# Variants of a nanobody against phosphoribosyl-AMP cyclohydrolase

Target, phosphoribosyl-AMP cyclohydrolase: MSSNAKWLNKVKWDEHGLVPVIAQEVGTNDVLMFAWMNRDALAKTIETGEAIYWSRSRKKLWHKGEESGHTQKVHEVRLDCDEDVVLLKVEQVGKIACHTGRHSCFFQKFEGGAKDGDWETVEPVLKNPETIYK

Starting nanobody, numbered sequentially along the chain: EVQLVESGGGLVQAGGSLRLFCAASGFTISDYVLAWLRQAPGKRREWVAMIASTGFTYYADSVKDRFTISRDNAKNTVSLQMNSLKPEDTAIYFCAARTVHILRGKPYTEHWGQGTQVTVSS

The predicted pose of the binder on its target:
């Protein structure tokens, strides 16, 4: 049963009742993705050991990998020093965290200087996105 | 030794109901998160429902308000009540049990059943 546990109140939820969340791969420490949680999402994540986020666009809970099978098994949950960012240490099933079929959603790297720089793709597609959801 | 055994699958008409059972042996379910997943032919295994040791539940959108997961720690079982069944619910249904790294100091363990077929005819 979900509760108003004191540990939920320690989190400094923003004006929309959300906290930003970083997902980091256990072992490699690769940053996989960034998302949001409301109180219910965080409570469910703690209770189930599965990463469950809040979808701002769909205004509902989102169990990461529910359809693709690329779920995130939660090993640790940490709160940052200002208590307004959550870090998840996760085991990424299938090694694919991004809907593009890549390991990480942070696959664009800035190269060059301020005058000539641009964003370059630096992570490969490991699995064709067209096959992930079919 | 350690086993999860599903039962209660079968053929049912669209709009009907079916109740799946999963019996655990060789371990006690009280500290486990329990889940049902399903896999239709040619599709990936998808999450259906889960229930935490505290009784907290989560359901996939496709089954919300039609399916109910329950646990009975005394009988060492988990069940899935499936109402208002649709042809798209046709799948092999798997029972799973696992510990959670962050809730207990116990080693992570994960157990799976062999599955039970559910077929919903139109």

Every structure and outcome here came from computational prediction, and none was measured in an assay.

1. The changes T54S+F56L, both in the nanobody's CDR2, were computed to be favorable. Ser54 kept the threonine's hydrogen bond to target Glu47 but no longer packed against it. Leu56, like the phenylalanine before it, lay against Lys44 and Glu47 on a target helix, while giving up target Met1. An aliphatic side chain may suit the hydrocarbon stems of these charged residues, although neither change was tested alone. This variant became the parent sequence.

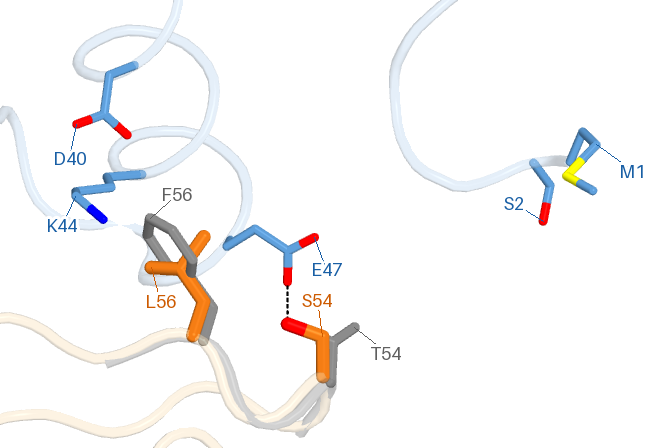
T54S+F56L is shown near target Met1, Lys44 and Glu47, with old side chains gray, new ones orange and target residues blue. Each close-up shows one of several predicted models, with close polar atoms joined by dashes; the discussion ignores those that don't recur across predictions.

2. Relative to that parent, L56F+V100P was expected to hurt. Phe56 touched target Met1, Ser2 and Glu47 but left Lys44, and the backbone hydrogen bond between binder Thr57 and that lysine disappeared. In CDR3, Pro100 met target Thr48 and Gly49 just as valine had. The visible losses therefore lay in CDR2, though proline's restricted backbone could also have contributed. Neither change was kept.

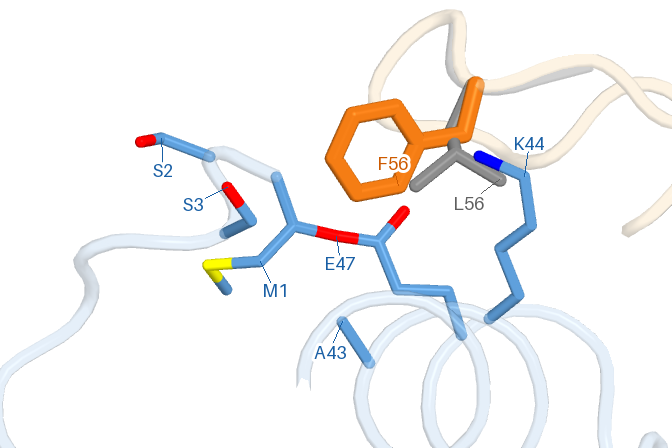
L56F is shown with target Met1, Ser2, Lys44 and Glu47.

3. The pair L56I+H101P was expected to help. Ile56 added target Ala43 to the leucine's contacts with Lys44 and Glu47. In CDR3, His101 had packed against target His75 and hydrogen-bonded to it, whereas Pro101 only grazed Val74 and His75. Binder Trp47 and Val100 also lost contacts, so the interactions did not readily explain the gain; proline may have steadied the loop. Both changes entered the parent sequence.

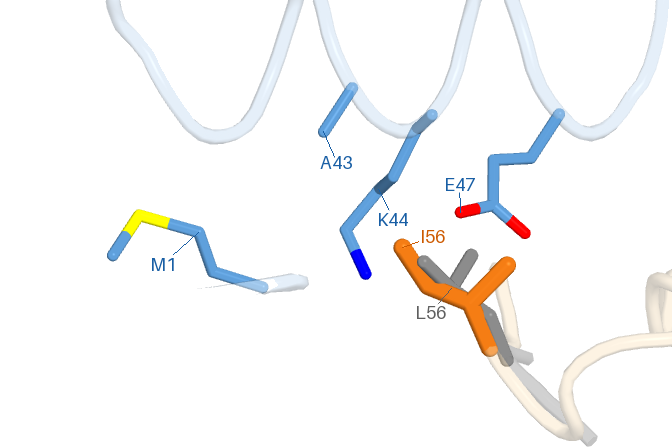
L56I appears beside target Ala43, Lys44 and Glu47.

4. This round combined S54T+I56L+R98W and was computed to be favorable. Thr54 regained packing on target Glu47, and Leu56 touched the same residues as isoleucine. In CDR3, Arg98 had formed a salt bridge with target Glu50 but sat near the like charge of Lys73. Trp98 packed on Glu50 and hydrogen-bonded to the backbone of target Thr48, plausibly anchoring the loop without that repulsion. Binder Tyr58 also gained packing on target Lys44 and a hydrogen bond to Glu66. All three changes were carried forward, with the credit unresolved among them.

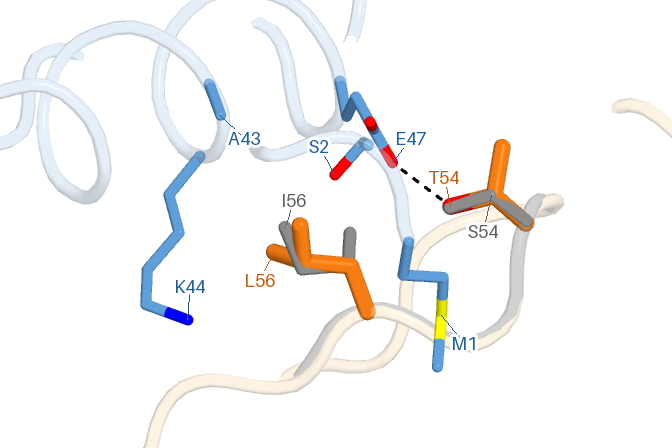
S54T+I56L is drawn with target Ala43, Lys44 and Glu47.

5. Against the new parent sequence, T57W+V100H was computed to be unfavorable. Trp57 in CDR2 preserved the backbone hydrogen bond to target Lys44 and reached Met1. His100 retained the valine's packing and added a hydrogen bond to the backbone of target Glu47. However, binder Ile102 lost target His75, and binder Tyr108 lost its hydrogen bond to target Lys73. The larger side chains may have displaced CDR3, and both were dropped.

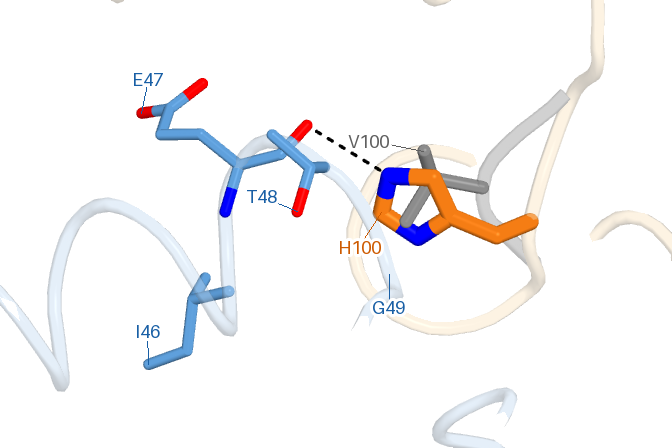
V100H is shown among target Ile46, Glu47, Thr48 and Gly49.

6. A52V+I102R was expected to hurt severely. In the parent sequence, Ala52 of CDR2 rested on target Glu47, and Ile102 of CDR3 lay against target Ile46 and His75. The variant could not be placed reliably on the target, leaving its contacts unknown. Valine may have crowded the helix, or arginine may have brought charge into a site suited to nonpolar packing. The parent was retained.

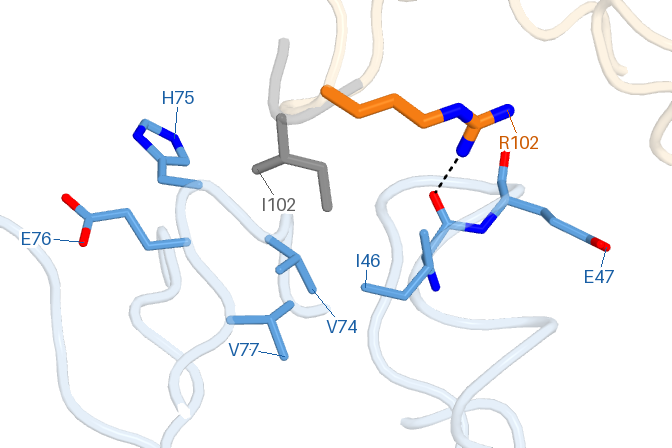
I102R appears with target Ile46, Val74, His75 and Val77.

7. The CDR2 changes M50H+Y58L were computed to be strongly unfavorable. His50 gained a hydrogen bond to target Glu50 but lacked the methionine's contact with His63. Tyr58 had spanned target Lys44, Ile52, Leu61 and His63 while hydrogen-bonding to Glu66 and the His63 backbone. Leu58, shorter and without a hydroxyl, reached only Lys44 and Ile52. Both positions thus withdrew from target His63, a likely part of the cost, and the pair was set aside.

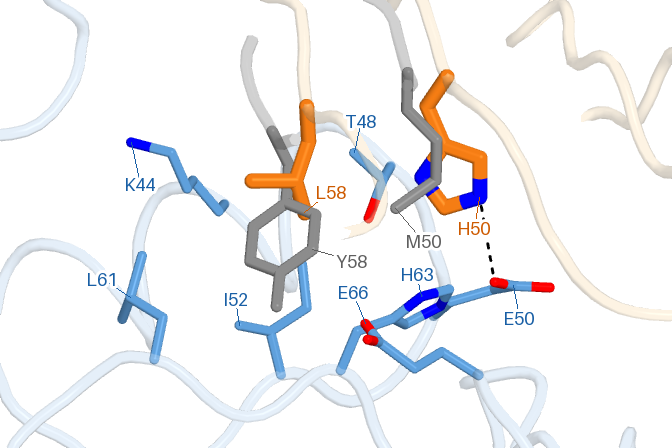
M50H+Y58L is shown with target Lys44, Glu50, Ile52, Leu61, His63 and Glu66.

8. Together, V33L+T54Q+L56F were expected to hurt greatly. Val33 in CDR1 had packed on target Thr48, while binder Thr54 and Leu56 had gripped neighboring target Glu47. No dependable arrangement of the complex emerged for the variant. All three replacements were larger, so crowding against the helix was a reasonable inference, but no single change could be blamed. None was adopted.

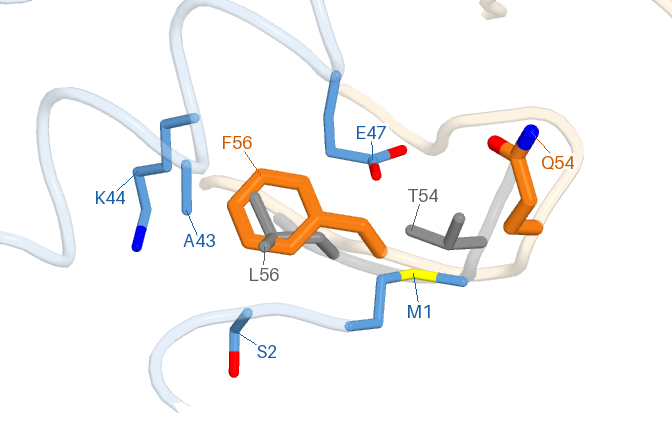
T54Q+L56F is drawn near target Ala43, Lys44 and Glu47.

9. Within CDR3, W98L+I102K was computed to be highly unfavorable, and the position of the nanobody became uncertain. Leucine had no side-chain donor to replace the tryptophan's hydrogen bond to target Thr48. Lysine introduced a charge where isoleucine had packed on target Ile46 and His75, as arginine had in round 6. Either could have disrupted the interface, and the parent sequence stood.

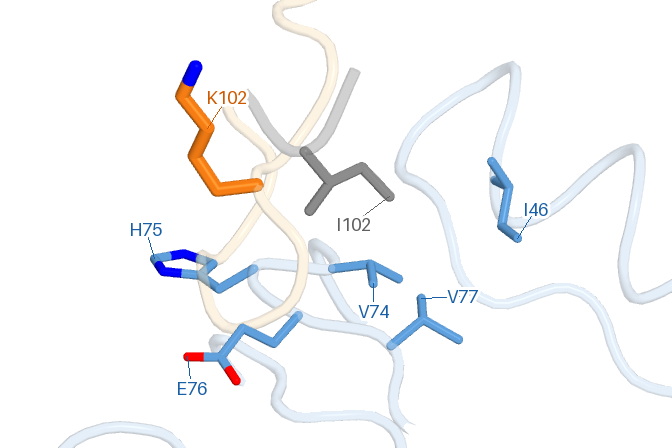
I102K is shown near target Ile46, His75 and Val77, with the variant laid onto the parent's pose.

10. The combination L56F+W98R was expected to hurt substantially. Phe56 held only target Glu47, losing the leucine's contacts with Ala43 and Lys44. Arg98 recovered its salt bridge with target Glu50, but lost the hydrogen bond to Thr48 and again approached Lys73. Binder Tyr58 also surrendered the contacts gained in round 4. The salt bridge apparently could not offset these combined losses, so Leu56 and Trp98 stayed.

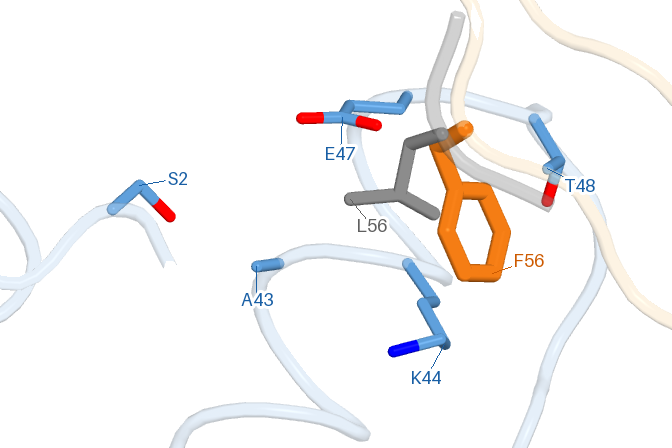
L56F appears alongside target Ala43, Lys44, Glu47 and Thr48.

11. For V33P+I102R, the computed effect was strongly unfavorable. The parent had contacted target Thr48 through Val33, and target Ile46 and His75 through Ile102, but the variant gave no trustworthy complex for comparison. Proline might have distorted the CDR1 backbone. A positive charge at binder position 102 again accompanied a poor result, though always alongside another change. The variant was discarded.

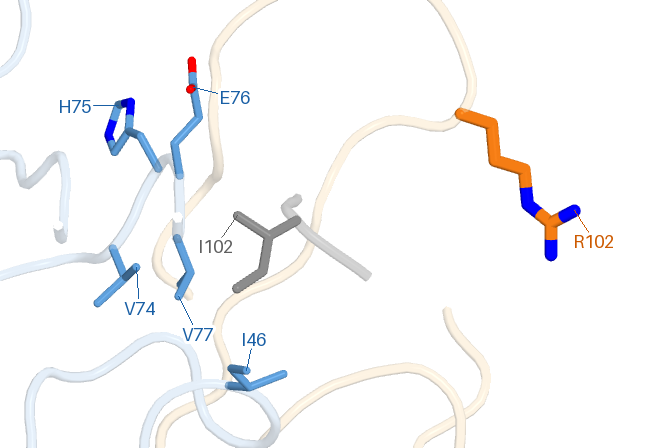
I102R is drawn beside target Ile46, His75 and Val77, with the variant superimposed on the parent's pose.

12. A52T+E110F was expected to hurt. Thr52 kept the alanine's packing on target Glu47 and added a hydrogen bond to it. In CDR3, Glu110 had formed a salt bridge with target Lys73, whereas Phe110 found no consistent partner. Losing that charge pair probably outweighed the new hydrogen bond, although a cost from the bulkier threonine could not be excluded. The parent sequence was unchanged.

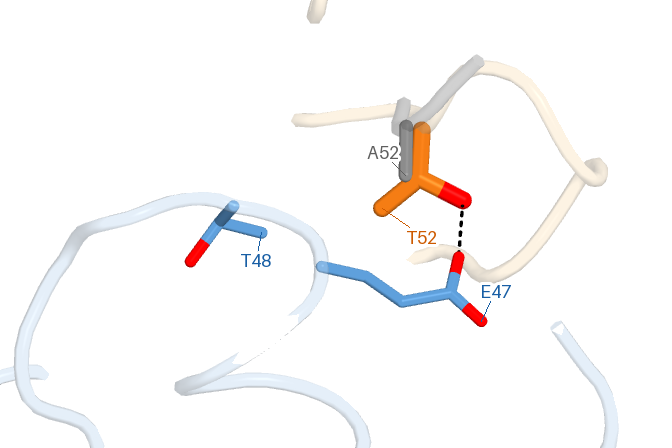
A52T is shown next to target Glu47 and Thr48.

13. The round with Y58L+V100T was computed to be very unfavorable. Thr100, similar in shape to valine, preserved the contacts with target Thr48 and Gly49. Leu58 again lost target Leu61 and His63 along with the tyrosine's hydrogen bonds, and binder Thr57 lost its backbone bond to target Lys44. The resemblance to round 7, despite a different accompanying change, pointed to removal of tyrosine as the likely cause. Both changes were rejected.

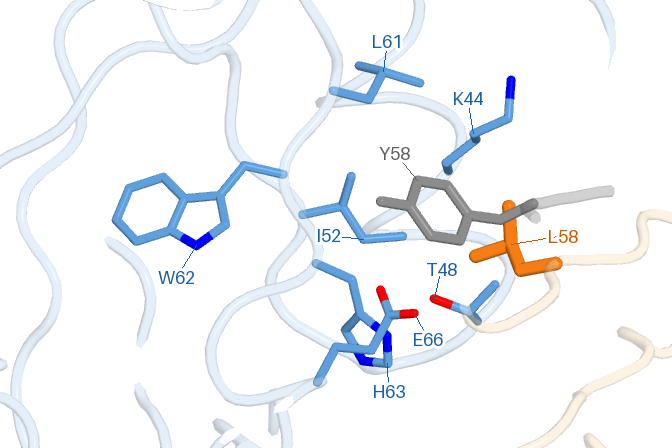
Y58L appears among target Lys44, Ile52, Leu61, His63 and Glu66.

14. L56T+V100P+P101R was expected to hurt. Thr56 hydrogen-bonded to target Glu47 but no longer covered Ala43 or Lys44, and Pro100 kept target Thr48 while losing Gly49. Where Pro101 had made no lasting contact, Arg101 packed on and hydrogen-bonded to target His75 and formed a salt bridge with Glu91. These polar gains seemed insufficient to replace the packing lost around the helix, and the parent was kept.

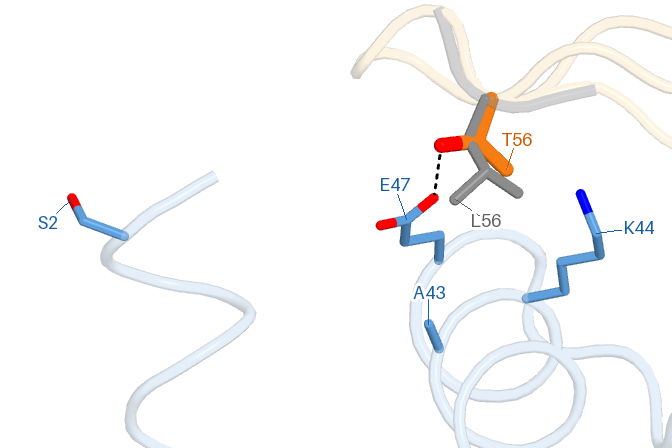
L56T is drawn with target Ala43, Lys44 and Glu47.

15. The changes W98S+I102M were computed to be markedly unfavorable. Met102 retained target Ile46 and His75 and extended to Val74 and Val77. The small Ser98, however, made no stable contact, abandoning the tryptophan's interactions with target Thr48 and Glu50. Binder Met50 also lost its packing on that glutamate. The missing tryptophan was the simpler explanation, though methionine's wider reach was no proof of a better fit. Neither change went forward.

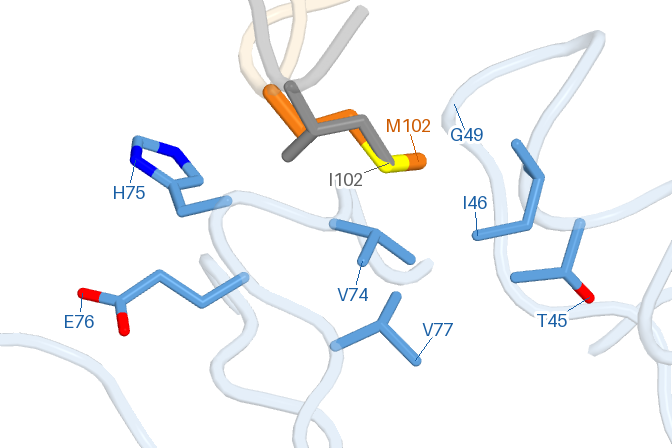
I102M is shown against target Ile46, Val74, His75 and Val77.

16. Introducing V33S+T57E was expected to hurt. Ser33 stayed against target Thr48 and added hydrogen bonds to the backbones of Glu47 and Thr48. Glu57 merely brushed target Lys44, despite their opposite charges, and the backbone hydrogen bond made by Thr57 was gone. That loss, or the cost of stripping water from serine, may have mattered, but the contacts gave no clear answer. The parent sequence remained in place.

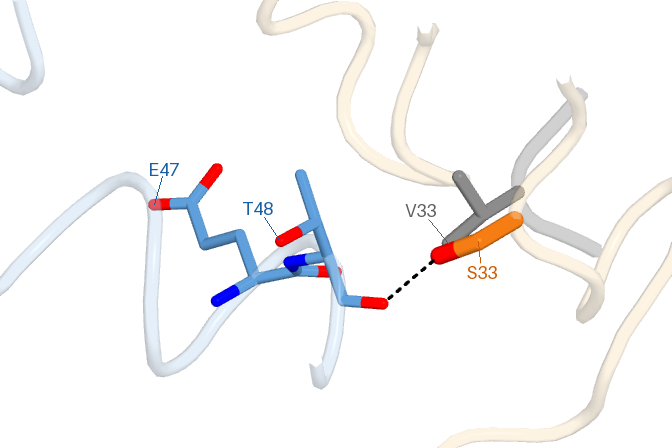
V33S appears beside target Glu47 and Thr48.

17. Y58D+V100A was computed to be strongly unfavorable, with no reliable placement on the target. Aspartate lacked the ring that had covered target Ile52, Leu61 and His63, and could have put a negative charge near Glu66. Alanine offered less surface than valine to target Thr48 and Gly49. The result was consistent with the other replacements of binder Tyr58, and the changes were not kept.

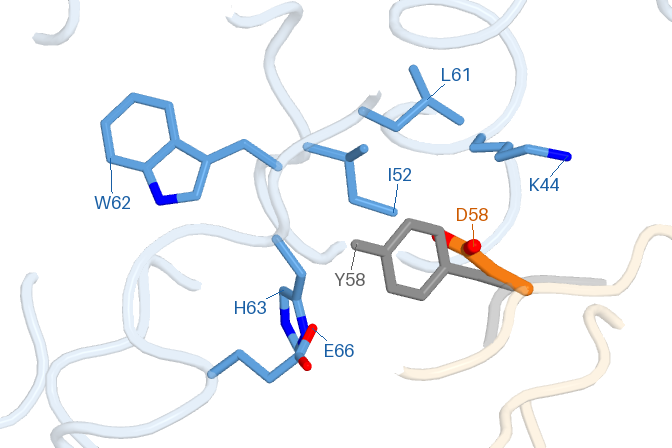
Y58D is shown with target Ile52, Leu61, His63 and Glu66, with the variant overlaid on the parent's pose.

The highest-ranked design was the variant from round 4, which differed from the start by F56L+R98W+H101P. It was computed to be far more favorable than the starting nanobody, and its interface was predicted with moderate confidence.

Final sequence: EVQLVESGGGLVQAGGSLRLFCAASGFTISDYVLAWLRQAPGKRREWVAMIASTGLTYYADSVKDRFTISRDNAKNTVSLQMNSLKPEDTAIYFCAAWTVPILRGKPYTEHWGQGTQVTVSS

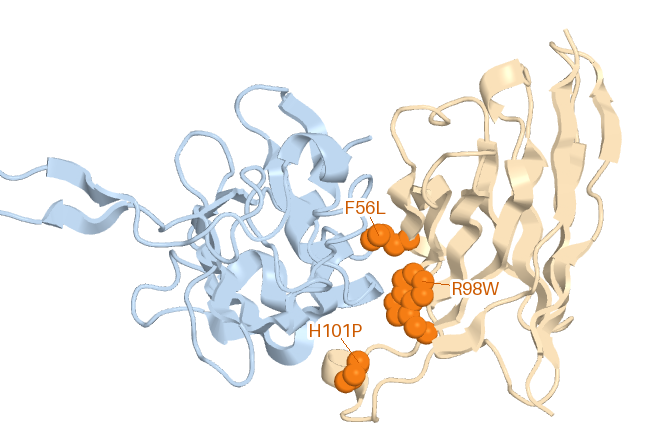
The whole final complex is shown with the target pale blue, the binder pale orange and the side chains that differ from the start as orange spheres.

The predictions favored a binder that fitted closely along the target helix from Ala43 to Thr48. At binder position 56, this meant leucine or isoleucine, which could cover target Ala43, Lys44 and Glu47. Position 54 suited a small hydroxyl side chain bonded to Glu47, supported by the binder's compact Val33, Ala52, Thr57 and Val100. Tyrosine at 58 appeared central, joining aromatic packing with hydrogen bonds to target His63 and Glu66, while binder Trp47 and Met50 covered target Glu50 and His63.

In CDR3, the predictions favored tryptophan at 98 and nonpolar isoleucine at 102, and they accommodated proline at 101. Acidic binder residues Asp61 and Glu110 paired with target Lys60 and Lys73, respectively. Because changes always came in groups, each preference remained an inference. The predictions argued against replacing the binder's Tyr58, Trp98 or Glu110, placing positive charge at 102, adding bulk against the helix, or trading close packing for extra polar contacts.